# Designing a nanobody against CheR: the starting interface and its variants

The target was the chemotaxis protein methyltransferase CheR from Burkholderiales, or possibly one domain of it. Enzymes of this name methylate bacterial chemoreceptors. The binder was a nanobody of 126 residues, and both chains are numbered sequentially.

Target sequence: MSKPKRILVADDNRDAADSLAVVLEICGHETCVAYDGQQAVELAEEFGPDIVILDINMPVMDGYEAARSLRHLAGERLVLVAVTGVPMSETREKAADSGFDVHFTKPVELRDLEDAMRVK

Starting nanobody: QVQLVESGGGLVQAGGSLRLSCAASGRTFDTRFMGWFRQAQGKEREFVATILLTIGITYYTNSVKGRFTISRDDATNTVYLQMNSLKPEDTAIYYCAASNSLFLQAYPNPDRYKYWGQGTQVTVSS

Structure prediction before any mutation:
Amino acid sequence: MSKPKRILVADDNRDAADSLAVVLEICGHETCVAYDGQQAVELAEEFGPDIVILDINMPVMDGYEAARSLRHLAGERLVLVAVTGVPMSETREKAADSGFDVHFTKPVELRDLEDAMRVK
Amino acid sequence: QVQLVESGGGLVQAGGSLRLSCAASGRTFDTRFMGWFRQAQGKEREFVATILLTIGITYYTNSVKGRFTISRDDATNTVYLQMNSLKPEDTAIYYCAASNSLFLQAYPNPDRYKYWGQGTQVTVSS
Repeated sequence: MSKPKRILVADDNRDAADSLAVVLEICGHETCVAYDGQQAVELAEEFGPDIVILDINMPVMDGYEAARSLRHLAGERLVLVAVTGVPMSETREKAADSGFDVHFTKPVELRDLEDAMRVK
Repeated sequence: QVQLVESGGGLVQAGGSLRLSCAASGRTFDTRFMGWFRQAQGKEREFVATILLTIGITYYTNSVKGRFTISRDDATNTVYLQMNSLKPEDTAIYYCAASNSLFLQAYPNPDRYKYWGQGTQVTVSS
């Protein structure tokens, strides 16, 4: 069981973002959601997350751009988790270059997210 | 701007039922929670129930669980509170409220709700 964390979930699919946020809250974490990459960056300053879970394909600011901004703002203490609907072989290198610590292909299991939270 | 109009309040005997309605109009597309707070005479406004509009998850204060049900009709931007097994201590002004907060923990906090209806009186007699 991991310690309670502050988790920002960013996904332009509002149902998906809210569903994951609710599940994480049931697990004991504090959560907020963002529905685009720009919103994710802005909320991170207010919310101060330990972990950000970003969908790669988002409007306004994509997940790669958001990740670079978040890494700049929060440094290495932040765990950045990428989630994508496309094959990992297409995204792995670019995700690493953008500052993500972990990446998954959708759908993501809760157990895998809990493991990722311990990466730091 | 979101406008909220409550209806359905009234006088009812203990053990009875009422259904409250809250119609939302205006710029409702960013609204994330719609729900109900109540204020008894001389007390602070307290959380009753709310619904997370994207996925339909509902939250209730403990004293109403099993007796009250919040629901919605997306076609009409209307939220309902079905109140069964009413008790005198449920007597209060009931306010519909809406929040665009992106923080899930905001749901029971009246300070996180930006829009409020004018209230409808519910009186439960013994």

Each complex was modelled and its binding estimated from that model, so structures and outcomes alike are computed, not measured.

The nanobody sat over a helix of the target and the neighboring strand, using all three of its variable loops. In CDR1, R32 formed a salt bridge with the target's D18 and a hydrogen bond to its Y35. In CDR2, L52, T54 and I55 gathered around D18, with T54 hydrogen-bonded to it and I55 also reaching D15, S19 and V22. CDR3 supplied the rest. L102 and L104 paired backbone to backbone with V33 and T31 of the target strand, F103 packed against C32, L43, E46 and F47, and Q105 lay on E30.

Each variant below was built on the best design so far, called the reference, and compared with it.

## 1. I to Y at position 55

In the variant with I to Y at position 55, the binder's predicted hold on the target was much weaker, so the reference stayed as it was. I55, in CDR2, had packed against D15, D18, S19 and V22 on one target helix. With Y55 the model could not settle on a reliable placement, so any new contacts are unknown. A plausible reason is size: a broad aromatic ring may not fit where a slimmer aliphatic chain had nestled.

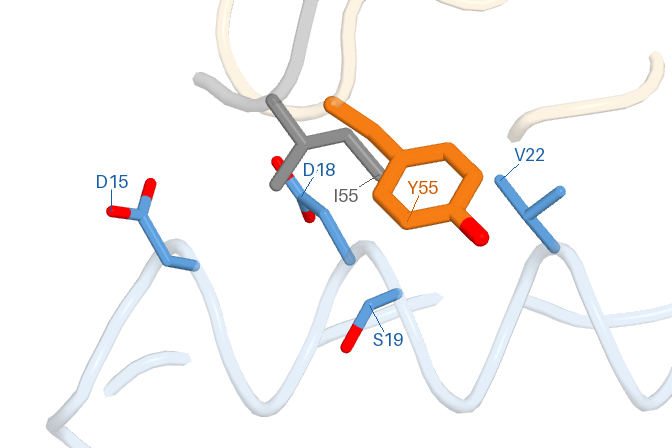
Close-up of I to Y at position 55, with the old side chain in gray, the new one in orange and target residues D15, D18, S19 and V22 in blue. The close-ups each come from a single predicted structure, whose polar contacts are dashed; the text goes by what most predictions agree on, which may be fewer bonds.

## 2. Y to K at position 59

For Y to K at position 59, the model expected binding to fall sharply, and the mutation was not kept. Y59, at the edge of CDR2, had only grazed V22 of the target. K59 made a similarly slight contact with E25 instead. Lysine and glutamate carry opposite charges, so the contacts alone do not explain so large a loss. The tyrosine may have mattered in some way other than by touching the target.

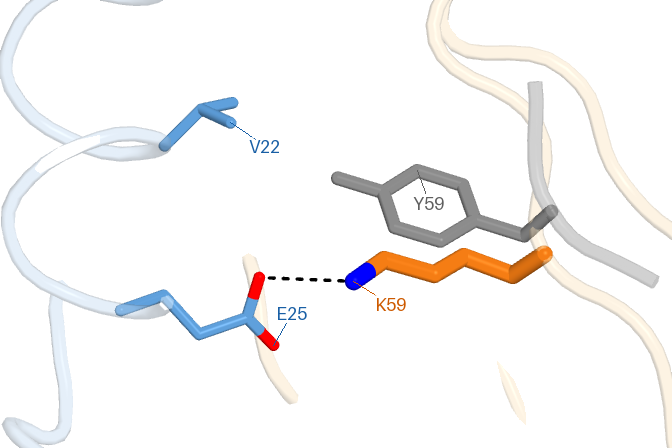
Close-up of Y to K at position 59, with target residues V22 and E25.

## 3. F to M at position 29 and F to R at position 103

In the variant joining F to M at position 29 with F to R at position 103, predicted recognition of the target was about equal to that of the reference, which was left unchanged. Residue 29, in CDR1, brushed R14 of the target before and after. At 103, in CDR3, the change was greater: R103 kept its packing on C32 and F47, lost L43 and E46, and gained a salt bridge with E30, but it also came near the like-charged R6. Nearby, L104 lost its backbone pairing with T31 and picked up A21. These gains and losses may roughly have cancelled.

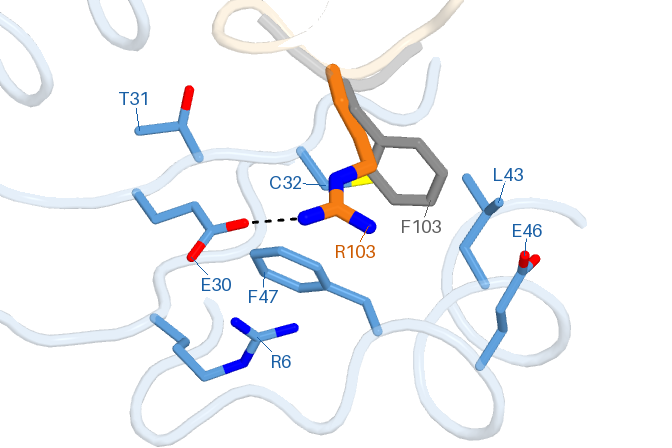
Close-up of F to R at position 103, with target residues R6, E30, T31, C32, L43, E46 and F47.

## 4. L to W at position 102 and L to I at position 104

In the variant with L to W at position 102 and L to I at position 104, the binder's modelled grip on the target was much weaker, and neither mutation was adopted. L102 had paired with the backbone of V33 while packing on V33, Y35, Q39 and L43. L104 had paired with T31 and covered V22 and E25. No dependable pose emerged for the new side chains. The bulk of tryptophan may have been hard to accommodate, but with both positions altered at once, the loss cannot be assigned to either.

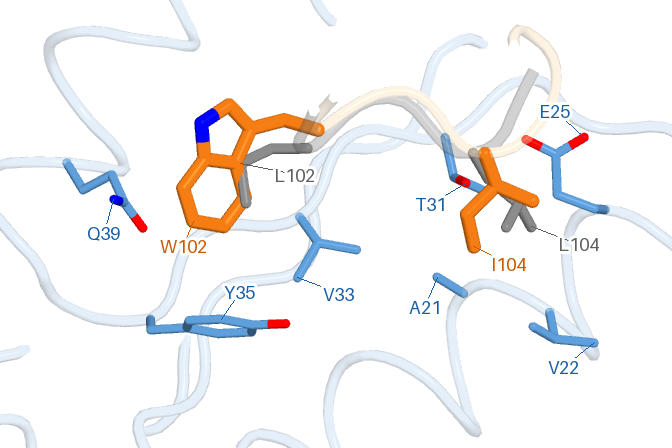
Close-up of L to W at position 102 and L to I at position 104, with target residues A21, V22, E25, T31, V33, Y35 and Q39.

## 5. L to Y at position 52 and L to V at position 102

For L to Y at position 52 together with L to V at position 102, the model expected binding to fall by a large margin, and the reference was retained. L52, in CDR2, had rested on D18 of the target, while L102 held its place on V33, Y35, Q39 and L43. The model gave no trustworthy position for either replacement. Valine is shorter than leucine and may have reached less of the target surface, though the tyrosine at 52 could equally have been to blame.

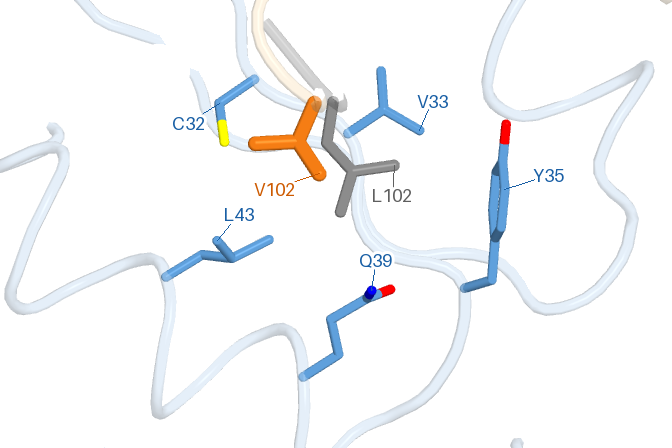
Close-up of L to V at position 102, with target residues C32, V33, Y35, Q39 and L43.

## 6. I to F at position 55

In the variant with I to F at position 55, predicted recognition of the target was far poorer than in the reference, and I55 remained. The contacts at stake were again D15, D18, S19 and V22, and once more the new side chain could not be placed with confidence. Phenylalanine lacks tyrosine's hydroxyl, so the hydroxyl alone is unlikely to account for the failure of Y55. The aromatic ring common to both is the likelier problem.

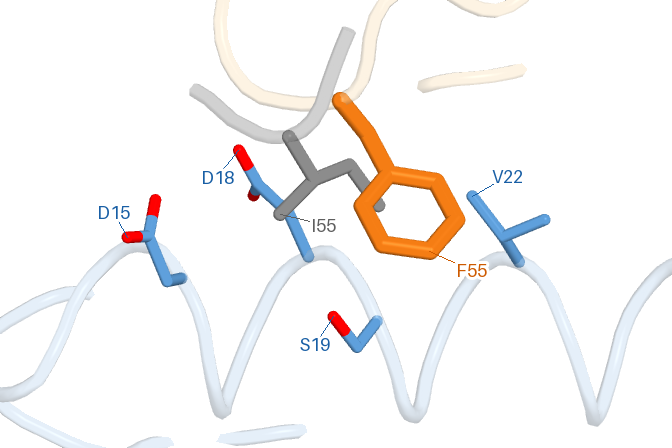
Close-up of I to F at position 55, with target residues D15, D18, S19 and V22.

## 7. Y to D at position 59

In the variant with Y to D at position 59, the binder's hold on the target was predicted to be weaker, and the mutation was dropped. D59 kept no lasting contact with the target, where Y59 had at least grazed V22. L104 also lost its backbone pairing with T31. Since positively charged K59 had fared badly as well, charge alone is a poor explanation. Loss of the aromatic side chain fits both results better.

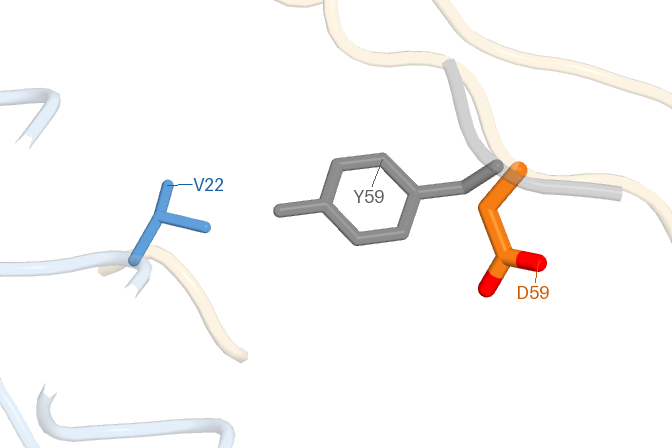
Close-up of Y to D at position 59, with target residue V22.

## 8. T to V at position 54 and L to Y at position 104

For T to V at position 54 combined with L to Y at position 104, the model expected binding to fall, and the reference was kept. V54 gave up the hydrogen bond to D18 and packed on R14 and D15 instead, while L52 lost its own contact with D18. Y104 preserved all that L104 had done, covering V22 and E25 and pairing with the backbone of T31. F29 gained packing on R14. The lost polar contact with D18 is a reasonable suspect, since valine cannot replace threonine's hydroxyl, but the pair was never separated.

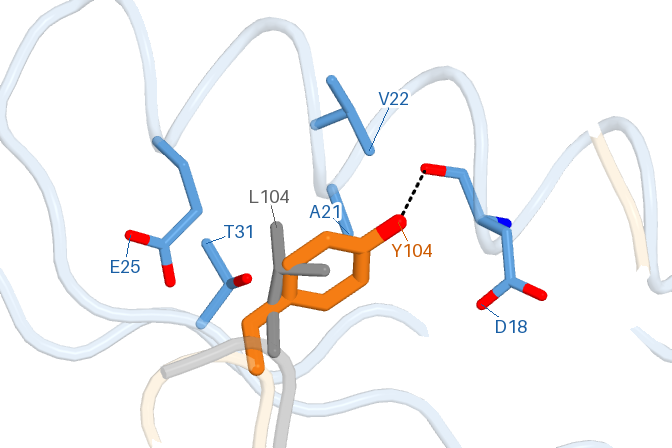
Close-up of L to Y at position 104, with target residues D18, A21, V22, E25 and T31.

## 9. Y to G at position 59 and F to V at position 103

In the variant with Y to G at position 59 and F to V at position 103, predicted recognition of the target was far poorer than in the reference, so both original residues stayed. Glycine removed the side chain that had brushed V22, and valine put a much smaller group where F103 had packed on C32, L43, E46 and F47. Neither new residue could be placed reliably. Both mutations removed bulk, which may have left the interface underfilled, but their shares cannot be told apart.

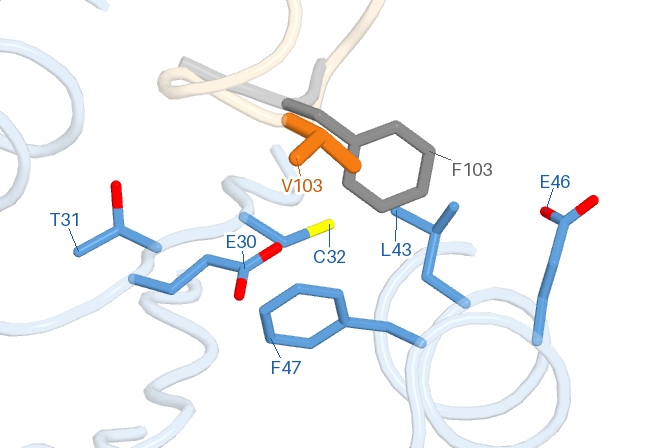
Close-up of F to V at position 103, with target residues E30, T31, C32, L43, E46 and F47.

## 10. F to L at position 29

In the variant with F to L at position 29, the binder's computed hold on the target was essentially unchanged, and F29 stayed in the reference. Both side chains did no more than skim R14. With so little contact to lose, exchanging one hydrophobic group for another probably had little to act on.

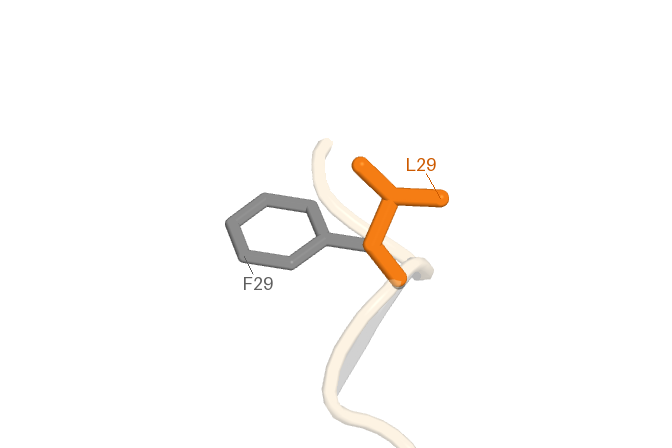
Close-up of F to L at position 29, where no target residue is close enough to be drawn.

## 11. F to D at position 29 and L to H at position 102

For F to D at position 29 together with L to H at position 102, the model expected binding to rise, and both mutations were carried into a new reference. D29 formed a hydrogen bond to R14 through its own backbone. H102 kept the backbone pairing with V33 and added a side-chain hydrogen bond to the backbone of that same residue. It still packed on V33, Y35 and L43, though no longer on Q39. The extra polar contact at 102 may have helped, but the two mutations were tested only together.

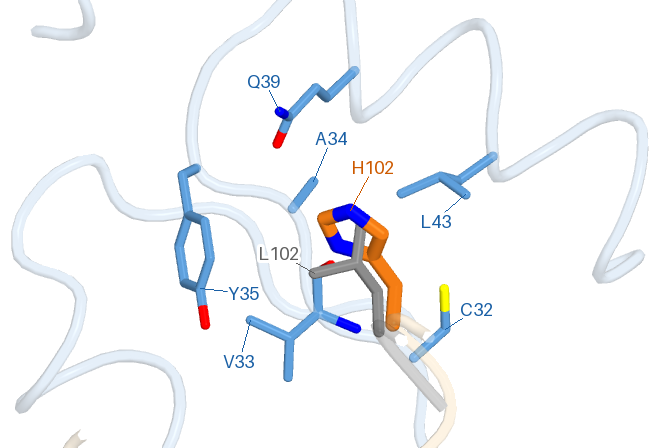
Close-up of L to H at position 102, with target residues C32, V33, A34, Y35, Q39 and L43.

## 12. Q to R at position 105

In the variant with Q to R at position 105, predicted recognition of the target was improved over the reference, and R105 joined D29 and H102 in the new one. In the previous reference, Q105 had packed on E25 and E30 and hydrogen-bonded to E25. R105 kept the packing, formed salt bridges with both glutamates and added a side-chain hydrogen bond to the backbone of H29. This was a single mutation, so the gain belongs to it, and a positive charge between two acidic residues is the natural explanation.

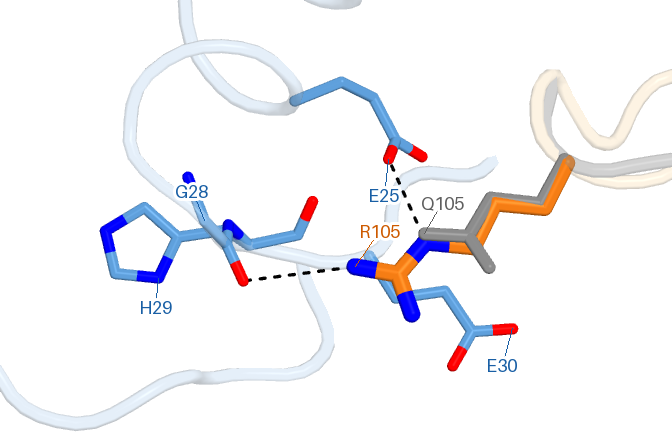
Close-up of Q to R at position 105, with target residues E25, G28, H29 and E30.

## 13. I to M at position 55

In the variant with I to M at position 55, the binder's hold on the target was predicted to be weaker, and I55 was retained. In the current reference I55 packed on D15, D18 and S19. M55 kept D18 and S19 but lost D15, while I57 gained a contact with V22. Methionine is hydrophobic but more flexible than isoleucine, and may have filled the site less well.

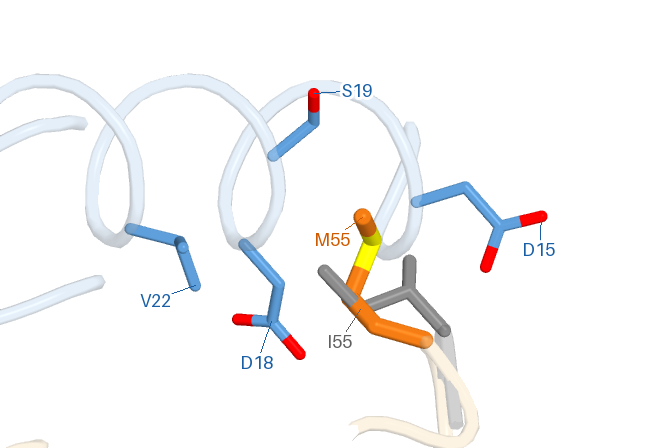
Close-up of I to M at position 55, with target residues D15, D18, S19 and V22.

## 14. H to W at position 102 and F to K at position 103

For H to W at position 102 with F to K at position 103, the model expected binding to fall steeply, and neither mutation was kept. H102 had been bonded to the backbone of V33 and packed on Y35 and L43, while F103 covered C32, E46 and F47. No reliable pose was found for the pair. The variant put these contacts at risk all at once, and nothing shows which mutation cost more.

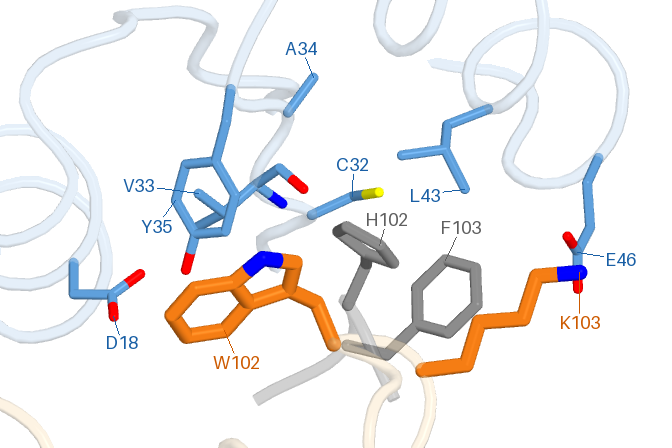
Close-up of H to W at position 102 and F to K at position 103, the variant laid onto the earlier design's pose, with target residues D18, C32, V33, A34, Y35, L43 and E46.

## 15. T to S at position 54

In the variant with T to S at position 54, predicted recognition of the target was about equal to that of the reference, which kept T54. S54 still hydrogen-bonded to D18 but no longer packed against it. Serine has the same hydroxyl as threonine without the methyl group, which suggests that the hydrogen bond matters more here than the small extra packing.

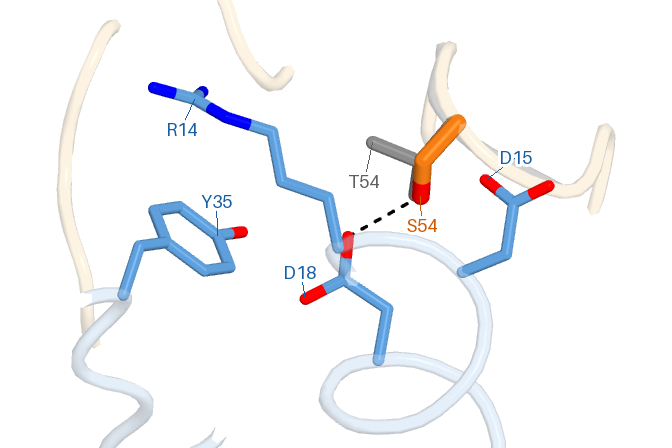
Close-up of T to S at position 54, with target residues R14, D15, D18 and Y35.

## 16. F to Y at position 103 and R to E at position 105

In the variant with F to Y at position 103 and R to E at position 105, the binder's modelled hold on the target was much weaker, and the reference stood. Y103 still packed on C32 and F47 and gained a hydrogen bond to E46. E105, by contrast, lost both salt bridges and the bond to H29, and lay close to the like-charged E30. That reversal of charge is the likelier cause, although Y103 was not tested alone.

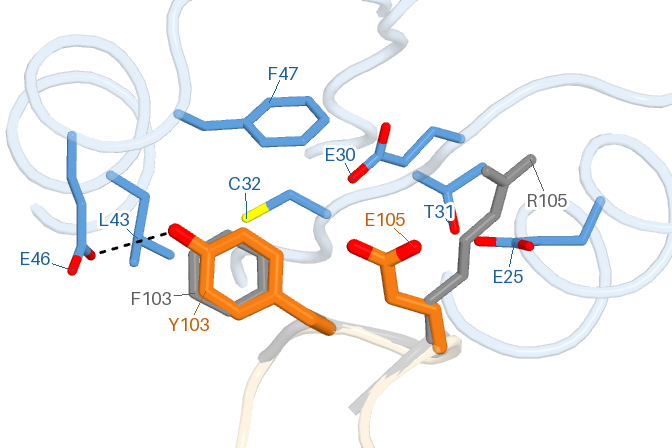
Close-up of F to Y at position 103 and R to E at position 105, with target residues E25, E30, T31, C32, L43, E46 and F47.

## 17. F to L at position 103

For F to L at position 103, the model expected binding to hold at about the same level, and F103 was left in place. L103 still packed on C32 and F47 but lost E46, and H102 lost its packing on Y35. The hydrophobic contact that remained was apparently enough to offset these losses.

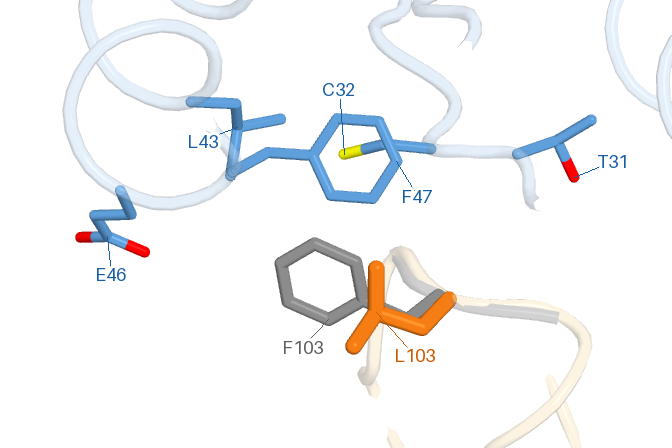
Close-up of F to L at position 103, with target residues T31, C32, L43, E46 and F47.

## 18. D to E at position 30 and F to L at position 103

In the variant with D to E at position 30 and F to L at position 103, predicted recognition of the target was about equal to that of the reference, and neither mutation was taken up. D30, in CDR1, had only touched R14 lightly, and E30 of the binder made no steady contact. L103 again packed on C32 and F47 without E46, while L104 gained A21. As the same change at 103 had made little difference alone, the longer acidic side chain at 30 seems to have added little either way.

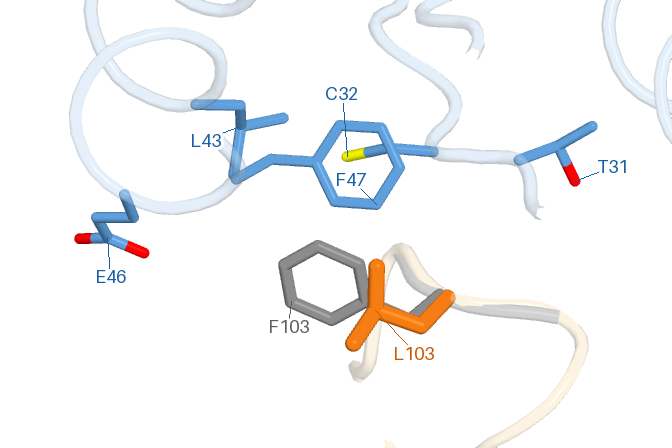
Close-up of F to L at position 103, with target residues T31, C32, L43, E46 and F47.

## The final design

The best design overall was the reference set by Q to R at position 105. It differs from the start by F to D at position 29, L to H at position 102 and Q to R at position 105, and its predicted binding was far better than that of the starting nanobody.

Final nanobody: QVQLVESGGGLVQAGGSLRLSCAASGRTDDTRFMGWFRQAQGKEREFVATILLTIGITYYTNSVKGRFTISRDDATNTVYLQMNSLKPEDTAIYYCAASNSHFLRAYPNPDRYKYWGQGTQVTVSS

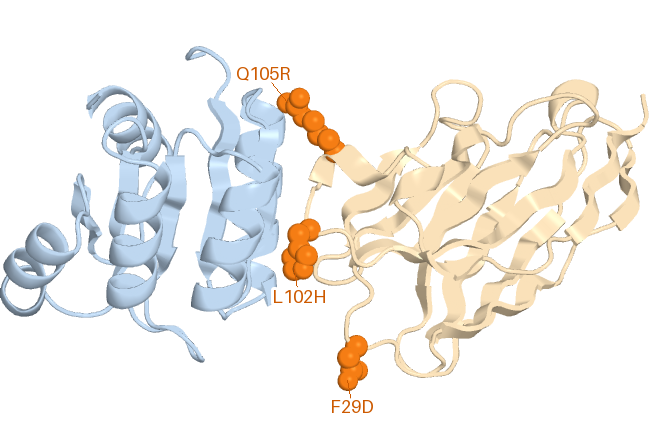
The whole final complex, with the target in pale blue, the binder in pale orange and the side chains that differ from the start as orange spheres.

## What this target wants from a binder

The predictions favor a binder that answers the target's acidic residues with positive charge and hydrogen bonds, and its strand and hydrophobic patches with a well-fitted CDR3. The clearest lesson is at 105, where arginine reached both E25 and E30. Glutamate there is best avoided, though it was tried only alongside another mutation. R32, never varied, bridged D18 and bonded to Y35, and is worth keeping.

In CDR2, position 55 favored isoleucine: tyrosine, phenylalanine and methionine each lowered the prediction on their own. Position 54 wants a small hydroxyl side chain facing D18, as threonine and serine scored alike. Tyrosine should stay at 59, where lysine and aspartate both did worse alone, even though its contact with the target was slight.

In CDR3, histidine at 102 bonded to the backbone of V33 and came with a gain, shared with D29. Tryptophan and valine at 102 appeared only in losing pairs. Position 103 favors phenylalanine or leucine over C32 and F47. Arginine was tolerated there in a pair, while valine, lysine and tyrosine appeared only in pairs that failed. Leucine at 104 served well against V22 and E25, and its alternatives were never tested alone. Position 29 was forgiving: leucine changed little, and aspartate's own contribution remains unresolved.